# Shaping a minibinder to fit a DJ-1/PfpI domain

This site on a DJ-1/PfpI domain-containing protein mixes small nonpolar patches with charged and polar side chains. A binder has to cover the greasy surfaces while making up for the water it strips from their neighbours.

Target sequence: MVKKVLFITSNVGVEHDELIQPLEFLKGKGIEAIHAAEKTEPVQTVKSDKEPGPSYPPQVSLEQVSVEDYDILVIPGGTVNADTLRLNEHAHRIIQYFTDQNKPIAAICHAPWTLINAERIKDKNLTSYKSIRLDLENAGAHWTDEAVKRCNKGGWLLITSRCPDDIPQFNEAILSELNSL

Starting minibinder, 66 residues: NREALQRQLRYLRMLLATRRNRLEYLERLQRKGGSEEVAEEIAEARRVIAEDEQDIAEVERQLRQQ

Predicted starting complex, target first:
Amino acid sequence: MVKKVLFITSNVGVEHDELIQPLEFLKGKGIEAIHAAEKTEPVQTVKSDKEPGPSYPPQVSLEQVSVEDYDILVIPGGTVNADTLRLNEHAHRIIQYFTDQNKPIAAICHAPWTLINAERIKDKNLTSYKSIRLDLENAGAHWTDEAVKRCNKGGWLLITSRCPDDIPQFNEAILSELNSL
Amino acid sequence: NREALQRQLRYLRMLLATRRNRLEYLERLQRKGGSEEVAEEIAEARRVIAEDEQDIAEVERQLRQQ
């Protein structure tokens, strides 16, 4: 059975390594990894939230992606990316589909902001970029300072990490879940 | 080039707006009771906003020289 992973982003401000390193890691394992963005225009990445990075074309828009084809949803961070994406109605639909189907979500850095707006954060044990801890706790989550945190409370698995330094652990957690499916 | 600087300026303004909105949220938390942690996050948000303002001013200066 071929495993498929869906990455979702806005078109601007994605933390480069949080998108590209997990994508390349999964593809190197023979896993199909597809990048959907708010629009089909190139996605402008950044490094450390400010330094311009390369642009990458997404494969599909959030509106057009067939969400049912995917086994795991991955949401990279970046302050502007996550703050933009959290307001997108198609991102809400995708997140809610995954959680309603008990399919895993992996989110890194500021990406858990999207779970707040999709109303899928309450009671989750998670981590994130440190500066949004208060946002997550005020929305009803339980934050810890860990390189990777897994939580299956509510019937669906959430995998979270803090920042690019955690990407190796983030990648291994995603792969471990894909292998157990 | 000029177009790259204009794109960078637009991006930095989005970043600044995001961070100012978050500072406003943190300031509301502080008024409703606050904590040492909220105060620390406010101080950090203000520091980062000042850095963003400096970066924007530098890009604006470079654009004026084009």
């Amino acid at each position: 059975m071929v495993k498929k992973v869906l990455f979702i982003t806005s078109n601007v401000g994605v933390e480069h390594d949080e998108l590209i390193q997990p994508l390349e890691f999964l593809k190197g394992k023979g896993i199909e990894a597809i990048h959907a963005a708010e629009k089909t225009e190139p996605v402008q990445t950044v490094k450390s939230d400010k330094e311009p990075g390369p642009s990458y074309p997404p494969q599909v828009s959030l509106e057009q992606v067939s969400v049912e084809d995917y086994d795991i949803l991955v949401i990279p961070g970046g302050t502007v990316n996550a703050d933009t994406l959290r307001l997108n109605e198609h991102a809400h639909r995708i997140i809610q589909y995954f959680t309603d189907q008990n399919k895993p979500i992996a989110a890194i850095c500021h990406a858990p902001w999207t779970l707040i707006n999709a109303e899928r954060i309450k009671d989750k044990n998670l981590t994130s970029y440190k500066s949004i801890r208060l946002d997550l706790e005020n929305a009803g989550a339980h934050w810890t300072d860990e390189a990777v945190k897994r939580c299956n409370k509510g019937g669906w698995l959430l995998i979270t990490s803090r920042c690019p330094d955690d990407i190796p652990q983030f990648n291994e957690a995603i792969l471990s879940e894909l292998n157990s499916l | 080039n000029r177009e790259a600087l204009q794109r960078q300026l637009r991006y930095l303004r989005m970043l600044l707006a995001t961070r100012r909105n978050r500072l406003e949220y943190l300031e509301r938390l502080q008024r409703k009771g606050g904590s040492e942690e909220v105060a620390e996050e406010i101080a950090e948000a203000r520091r980062v906003i000042a850095e963003d303002e400096q970066d924007i001013a530098e890009v604006e200066r470079q654009l004026r020289q084009q």

The binder's first helix runs from the target's V12, V46 and V80, past T79, D83 and W113, to D135 and N138. Its second helix meets the target's R133 and L134 at one end and K50 at the other. Every structure and every effect on binding described here is computed, not measured.

## Trial 1: R22K

R22K is predicted to be a wash. On the first helix, arginine forms a salt bridge with the target's D135 and a hydrogen bond to the backbone of its S131. Lysine preserves both and adds packing against D135, so the two cations appear to do the same job. The starting design remains the current lead.

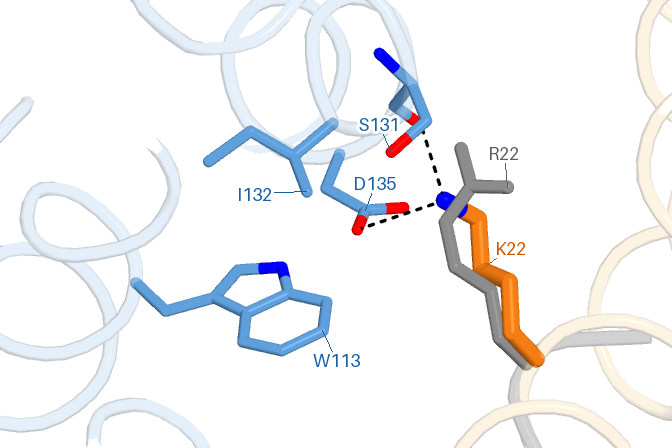
R22K beside target residues W113, S131, I132 and D135, with the old side chain in gray, the new one in orange and the target's residues in blue. Here and below, any dashes link polar atoms that lie close in one sampled model; the text counts only contacts that most of the models share.

## Trial 2: Y11K and Y25H

With Y11K and Y25H together, predicted affinity is far lower than the current lead's. On the first helix, Y11 lies against the target's V12, G13, V46, D49 and V80 and hydrogen-bonds to the D49 backbone, while Y25 hydrogen-bonds to the target's N138.

The variant cannot be placed reliably, so its contacts are unknown. Putting a charge where an aromatic ring sat among valines is a plausible cause, but neither mutation is tested alone. Both are dropped.

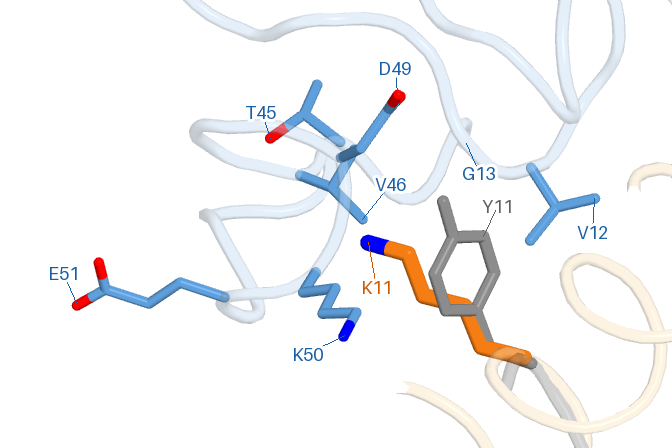
Y11K, with the variant laid onto the earlier design's pose, near target residues V12, G13, V46, D49 and K50.

## Trial 3: L29F

L29F is expected to make binding neither tighter nor looser. Late in the first helix, leucine only grazes the target's N138. Phenylalanine rests against it, but a ring probably gains little from covering a polar amide. Leucine stays.

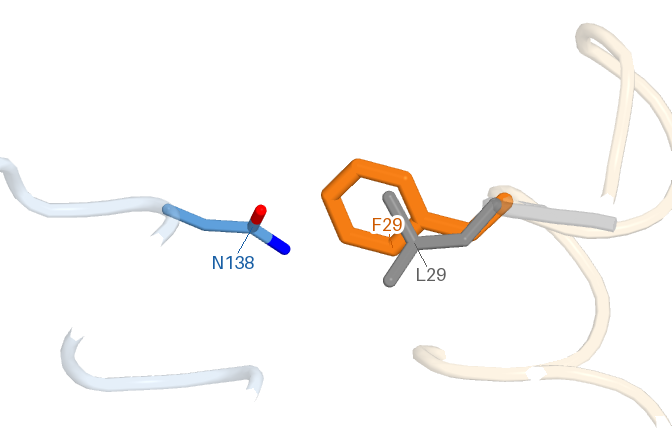
L29F beside the target's N138.

## Trial 4: D55K

The D55K mutant looks like a step backward in the prediction. On the second helix, D55 pairs with the target's K50. Lysine pairs with the target's E51 instead, while the binder's own E51 takes up K50 and its L15 gains contact with the target's D49. These replacements apparently fail to compensate for reversing a charge beside K50, and D55 is kept.

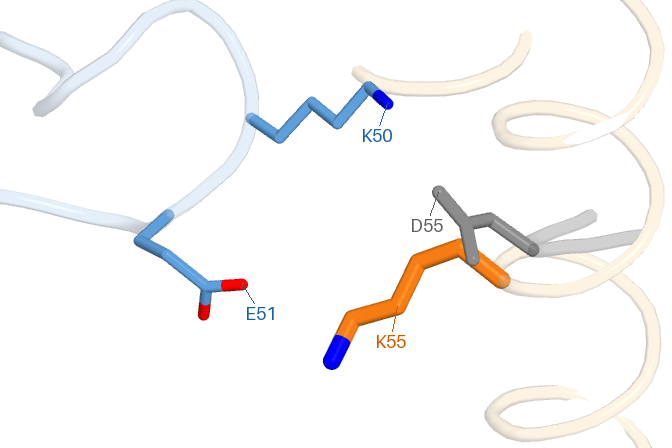
D55K with the target's K50 and E51.

## Trial 5: T18V

Compared with the current lead, T18V is computed to bind better. Midway along the first helix, threonine touches the target's T79, D83 and W113 and hydrogen-bonds to D83. Valine keeps only the packing against T79 and D83.

The two residues are similar in shape, with a methyl replacing a hydroxyl. Perhaps the hydrogen bond does not repay the cost of taking that hydroxyl out of water. T18V joins the current lead.

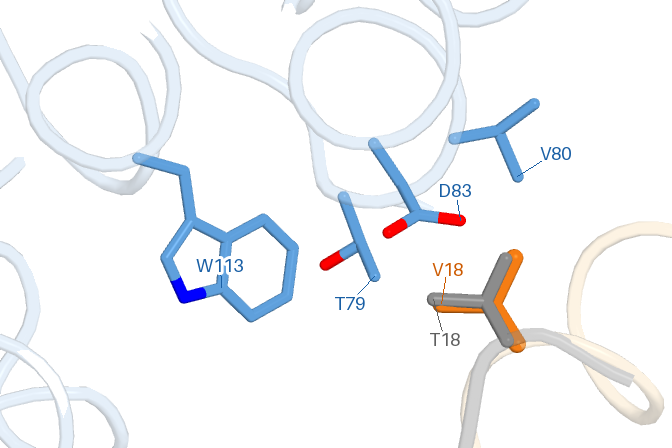
T18V among target residues T79, V80, D83 and W113.

## Trial 6: E41F

E41F is a predicted improvement. This second-helix glutamate touches only the target's L134, whereas phenylalanine spreads across S131, R133 and L134. The ring probably suits both the leucine and the nonpolar stem of the arginine. Although the binder's M14 loses contact with the target's V12, E41F is carried forward alongside T18V.

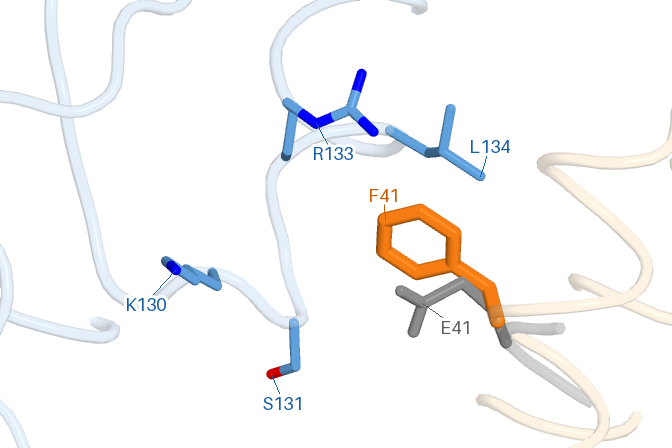
E41F with target residues K130, S131, R133 and L134.

## Trial 7: L29E

The L29E variant's modelled affinity seems about the same as the current lead's. Where leucine hardly reaches the target's N138, glutamate hydrogen-bonds to it and leans on L134. The binder's R22 also picks up the target's I132. The cost of partly dehydrating a carboxylate may cancel these gains, and the mutation is set aside.

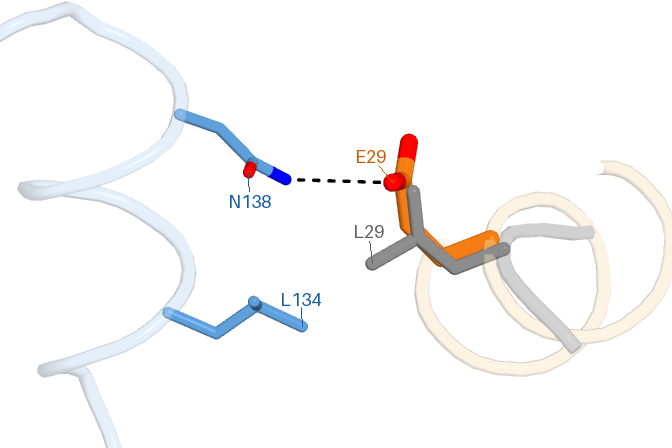
L29E beside the target's L134 and N138.

## Trial 8: L15F

L15F is predicted to make a much looser binder. On the first helix, leucine fits against the target's K50, T79 and V80. Phenylalanine keeps V80 but turns toward V12, G13 and V46, the patch occupied by the binder's Y11.

Y11 then loses its contacts with G13 and V46 and its hydrogen bond to the target's D49 backbone. The new ring seems to crowd out the tyrosine, and added contacts from the binder's M14, V18 and R19 do not make up for it. L15 stays.

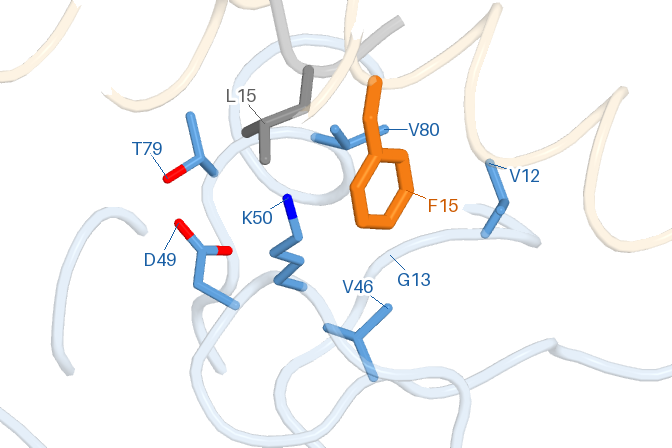
L15F among target residues V12, G13, V46, K50, T79 and V80.

## Trial 9: V38L and E51M

The mutant carrying V38L and E51M looks like a wash in the prediction. Before and after, these second-helix positions only skim the target, 38 at L134 and 51 at K50. The binder's M14 and V18 lose contact with the target's V80 and T79, respectively, at no evident net cost. Neither mutation is kept.

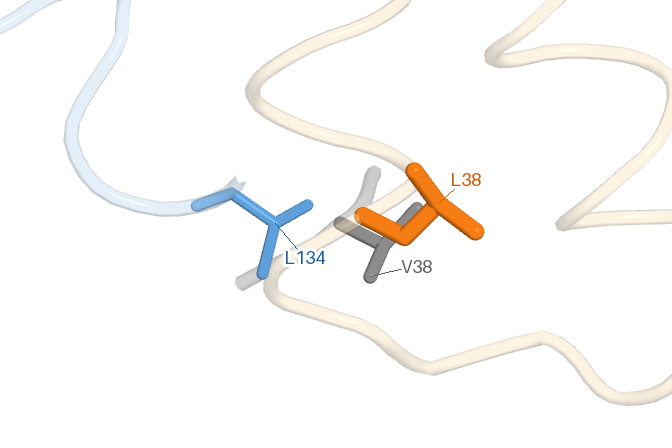
V38L near the target's L134.

## Trial 10: E51K

For E51K, computed binding is about equivalent to the current lead's. Both side chains sit at the fringe of the target's K50. Unlike D55K, this charge reversal breaks no salt bridge, which may be why it is tolerated. The binder keeps E51.

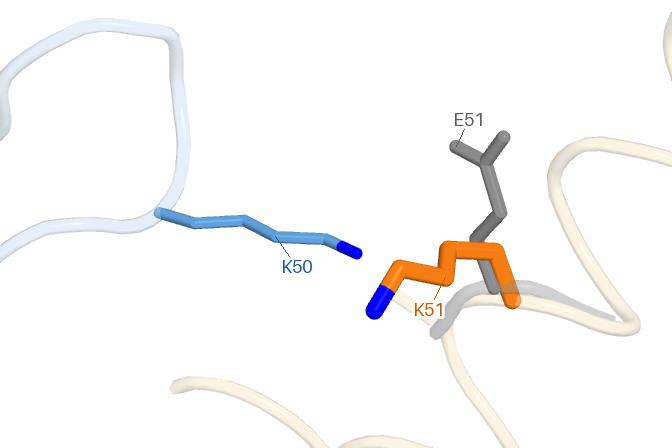
The binder's E51K near the target's K50.

## Trial 11: R19N

R19N is modelled as a probable wash. This first-helix arginine forms a salt bridge with the target's D49 but also lies near its positive K50. Asparagine gives up both and just brushes the target's T79. Attraction and repulsion may disappear in roughly equal measure, and R19 remains.

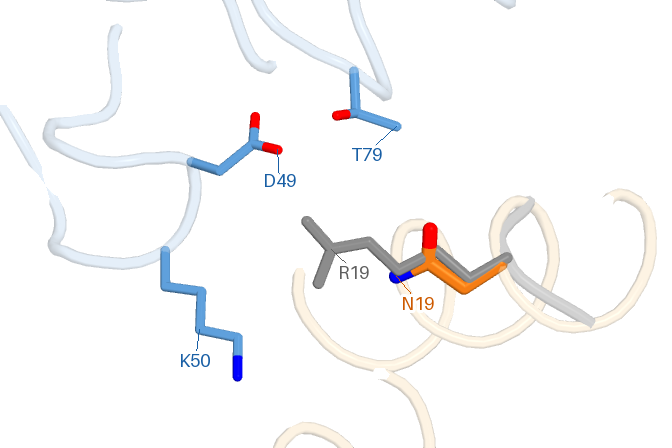
R19N with target residues D49, K50 and T79.

## Trial 12: F41L and D55E

With F41L and D55E, predicted affinity falls below the current lead's. Leucine keeps the target's L134 but loses S131 and R133. Glutamate preserves the salt bridge to the target's K50, and the binder's M14 regains the target's V12. Reduced coverage at position 41 is the more visible explanation, although the longer acid may also matter. Both mutations are dropped.

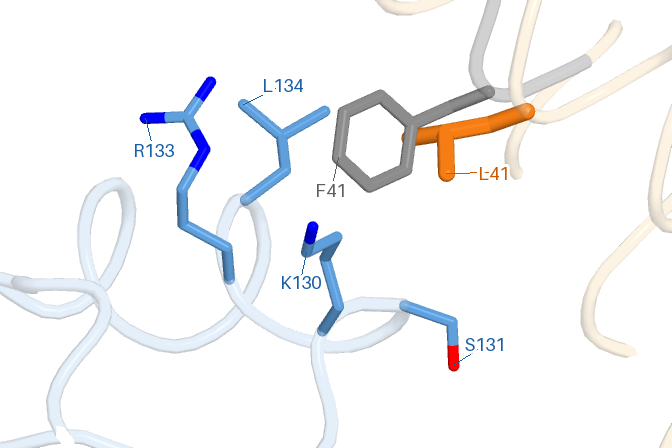
F41L with target residues K130, S131, R133 and L134.

## Trial 13: D52E

D52E is expected to leave binding about as tight as before. The longer acid loses this second-helix position's salt bridge to the target's K50, but the binder's E51 forms one, possibly compensating. The binder's R19 moves away from K50 and hydrogen-bonds to the target's T79, while its M14 leaves the target's V80. D52 is retained.

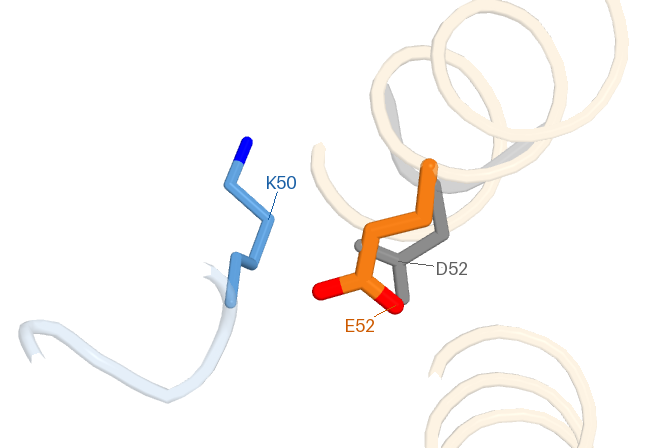
D52E near the target's K50.

## Trial 14: R22H and L29T

The mutant combining R22H and L29T looks like an improvement in the prediction. Histidine gives up arginine's salt bridge to the target's D135 and its hydrogen bond to the S131 backbone. It instead nestles against W113 and D135 and hydrogen-bonds to the latter. Threonine turns leucine's glancing contact with the target's N138 into a hydrogen bond.

The binder's L26 and V38 now both meet the target's L134, although its M14 loses the target's V80. Shorter side chains may let this end settle closer, but the credit cannot be divided between them. Both enter the current lead.

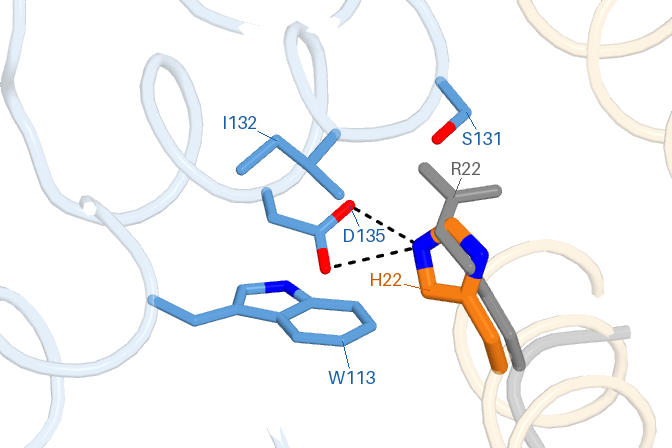
R22H beside target residues W113, S131, I132 and D135.

## Trial 15: L26M

Against the current lead, L26M is computed to bind about equally well. Either first-helix side chain covers the target's L134, suggesting that both offer enough nonpolar surface. The binder's T29 gains contact with L134, while its F41 loses the target's S131. Leucine stays.

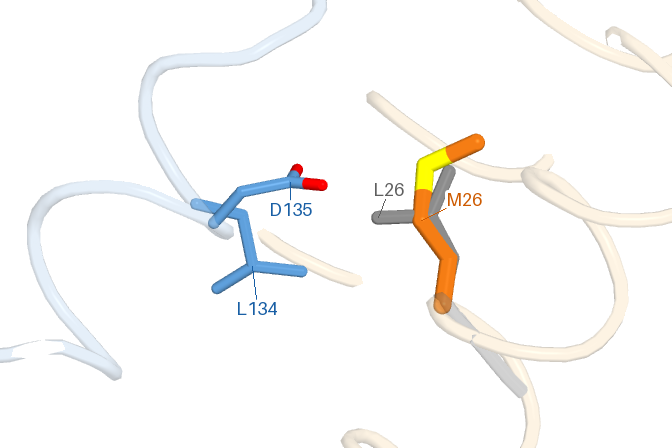
L26M beside the target's L134 and D135.

## What this target wants

The best design carries T18V, R22H, L29T and E41F. It is predicted to bind far better than the start, and its interface is modelled with confidence.

Final sequence: NREALQRQLRYLRMLLAVRRNHLEYLERTQRKGGSEEVAEFIAEARRVIAEDEQDIAEVERQLRQQ

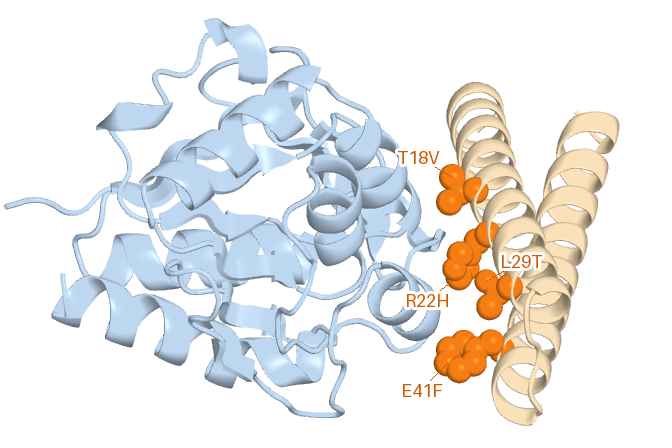
The final complex, with the target in pale blue, the binder in pale orange and side chains that differ from the start as orange spheres.

On the binder's first helix, the predictions favor tyrosine at 11 over the target's valine-rich patch, a leucine at 15 that leaves it room, and a small nonpolar residue at 18. Farther along, they favor hydrogen-bonding partners for the target's D135 and N138: the original Y25, plus H22 and T29, which are supported only as a pair.

On the second helix, they favor an aromatic ring at 41 across the target's S131, R133 and L134, and acids facing its K50, especially aspartate at 55. Binder positions 19, 26, 38, 51 and 52 tolerate the substitutions tried.

The predictions argue against a bulky ring at 15, a positive charge at 55, and the pairs Y11K with Y25H and F41L with D55E. They also caution against adding contacts for their own sake, since a new contact may displace a neighbour or cost as much in lost hydration as it returns.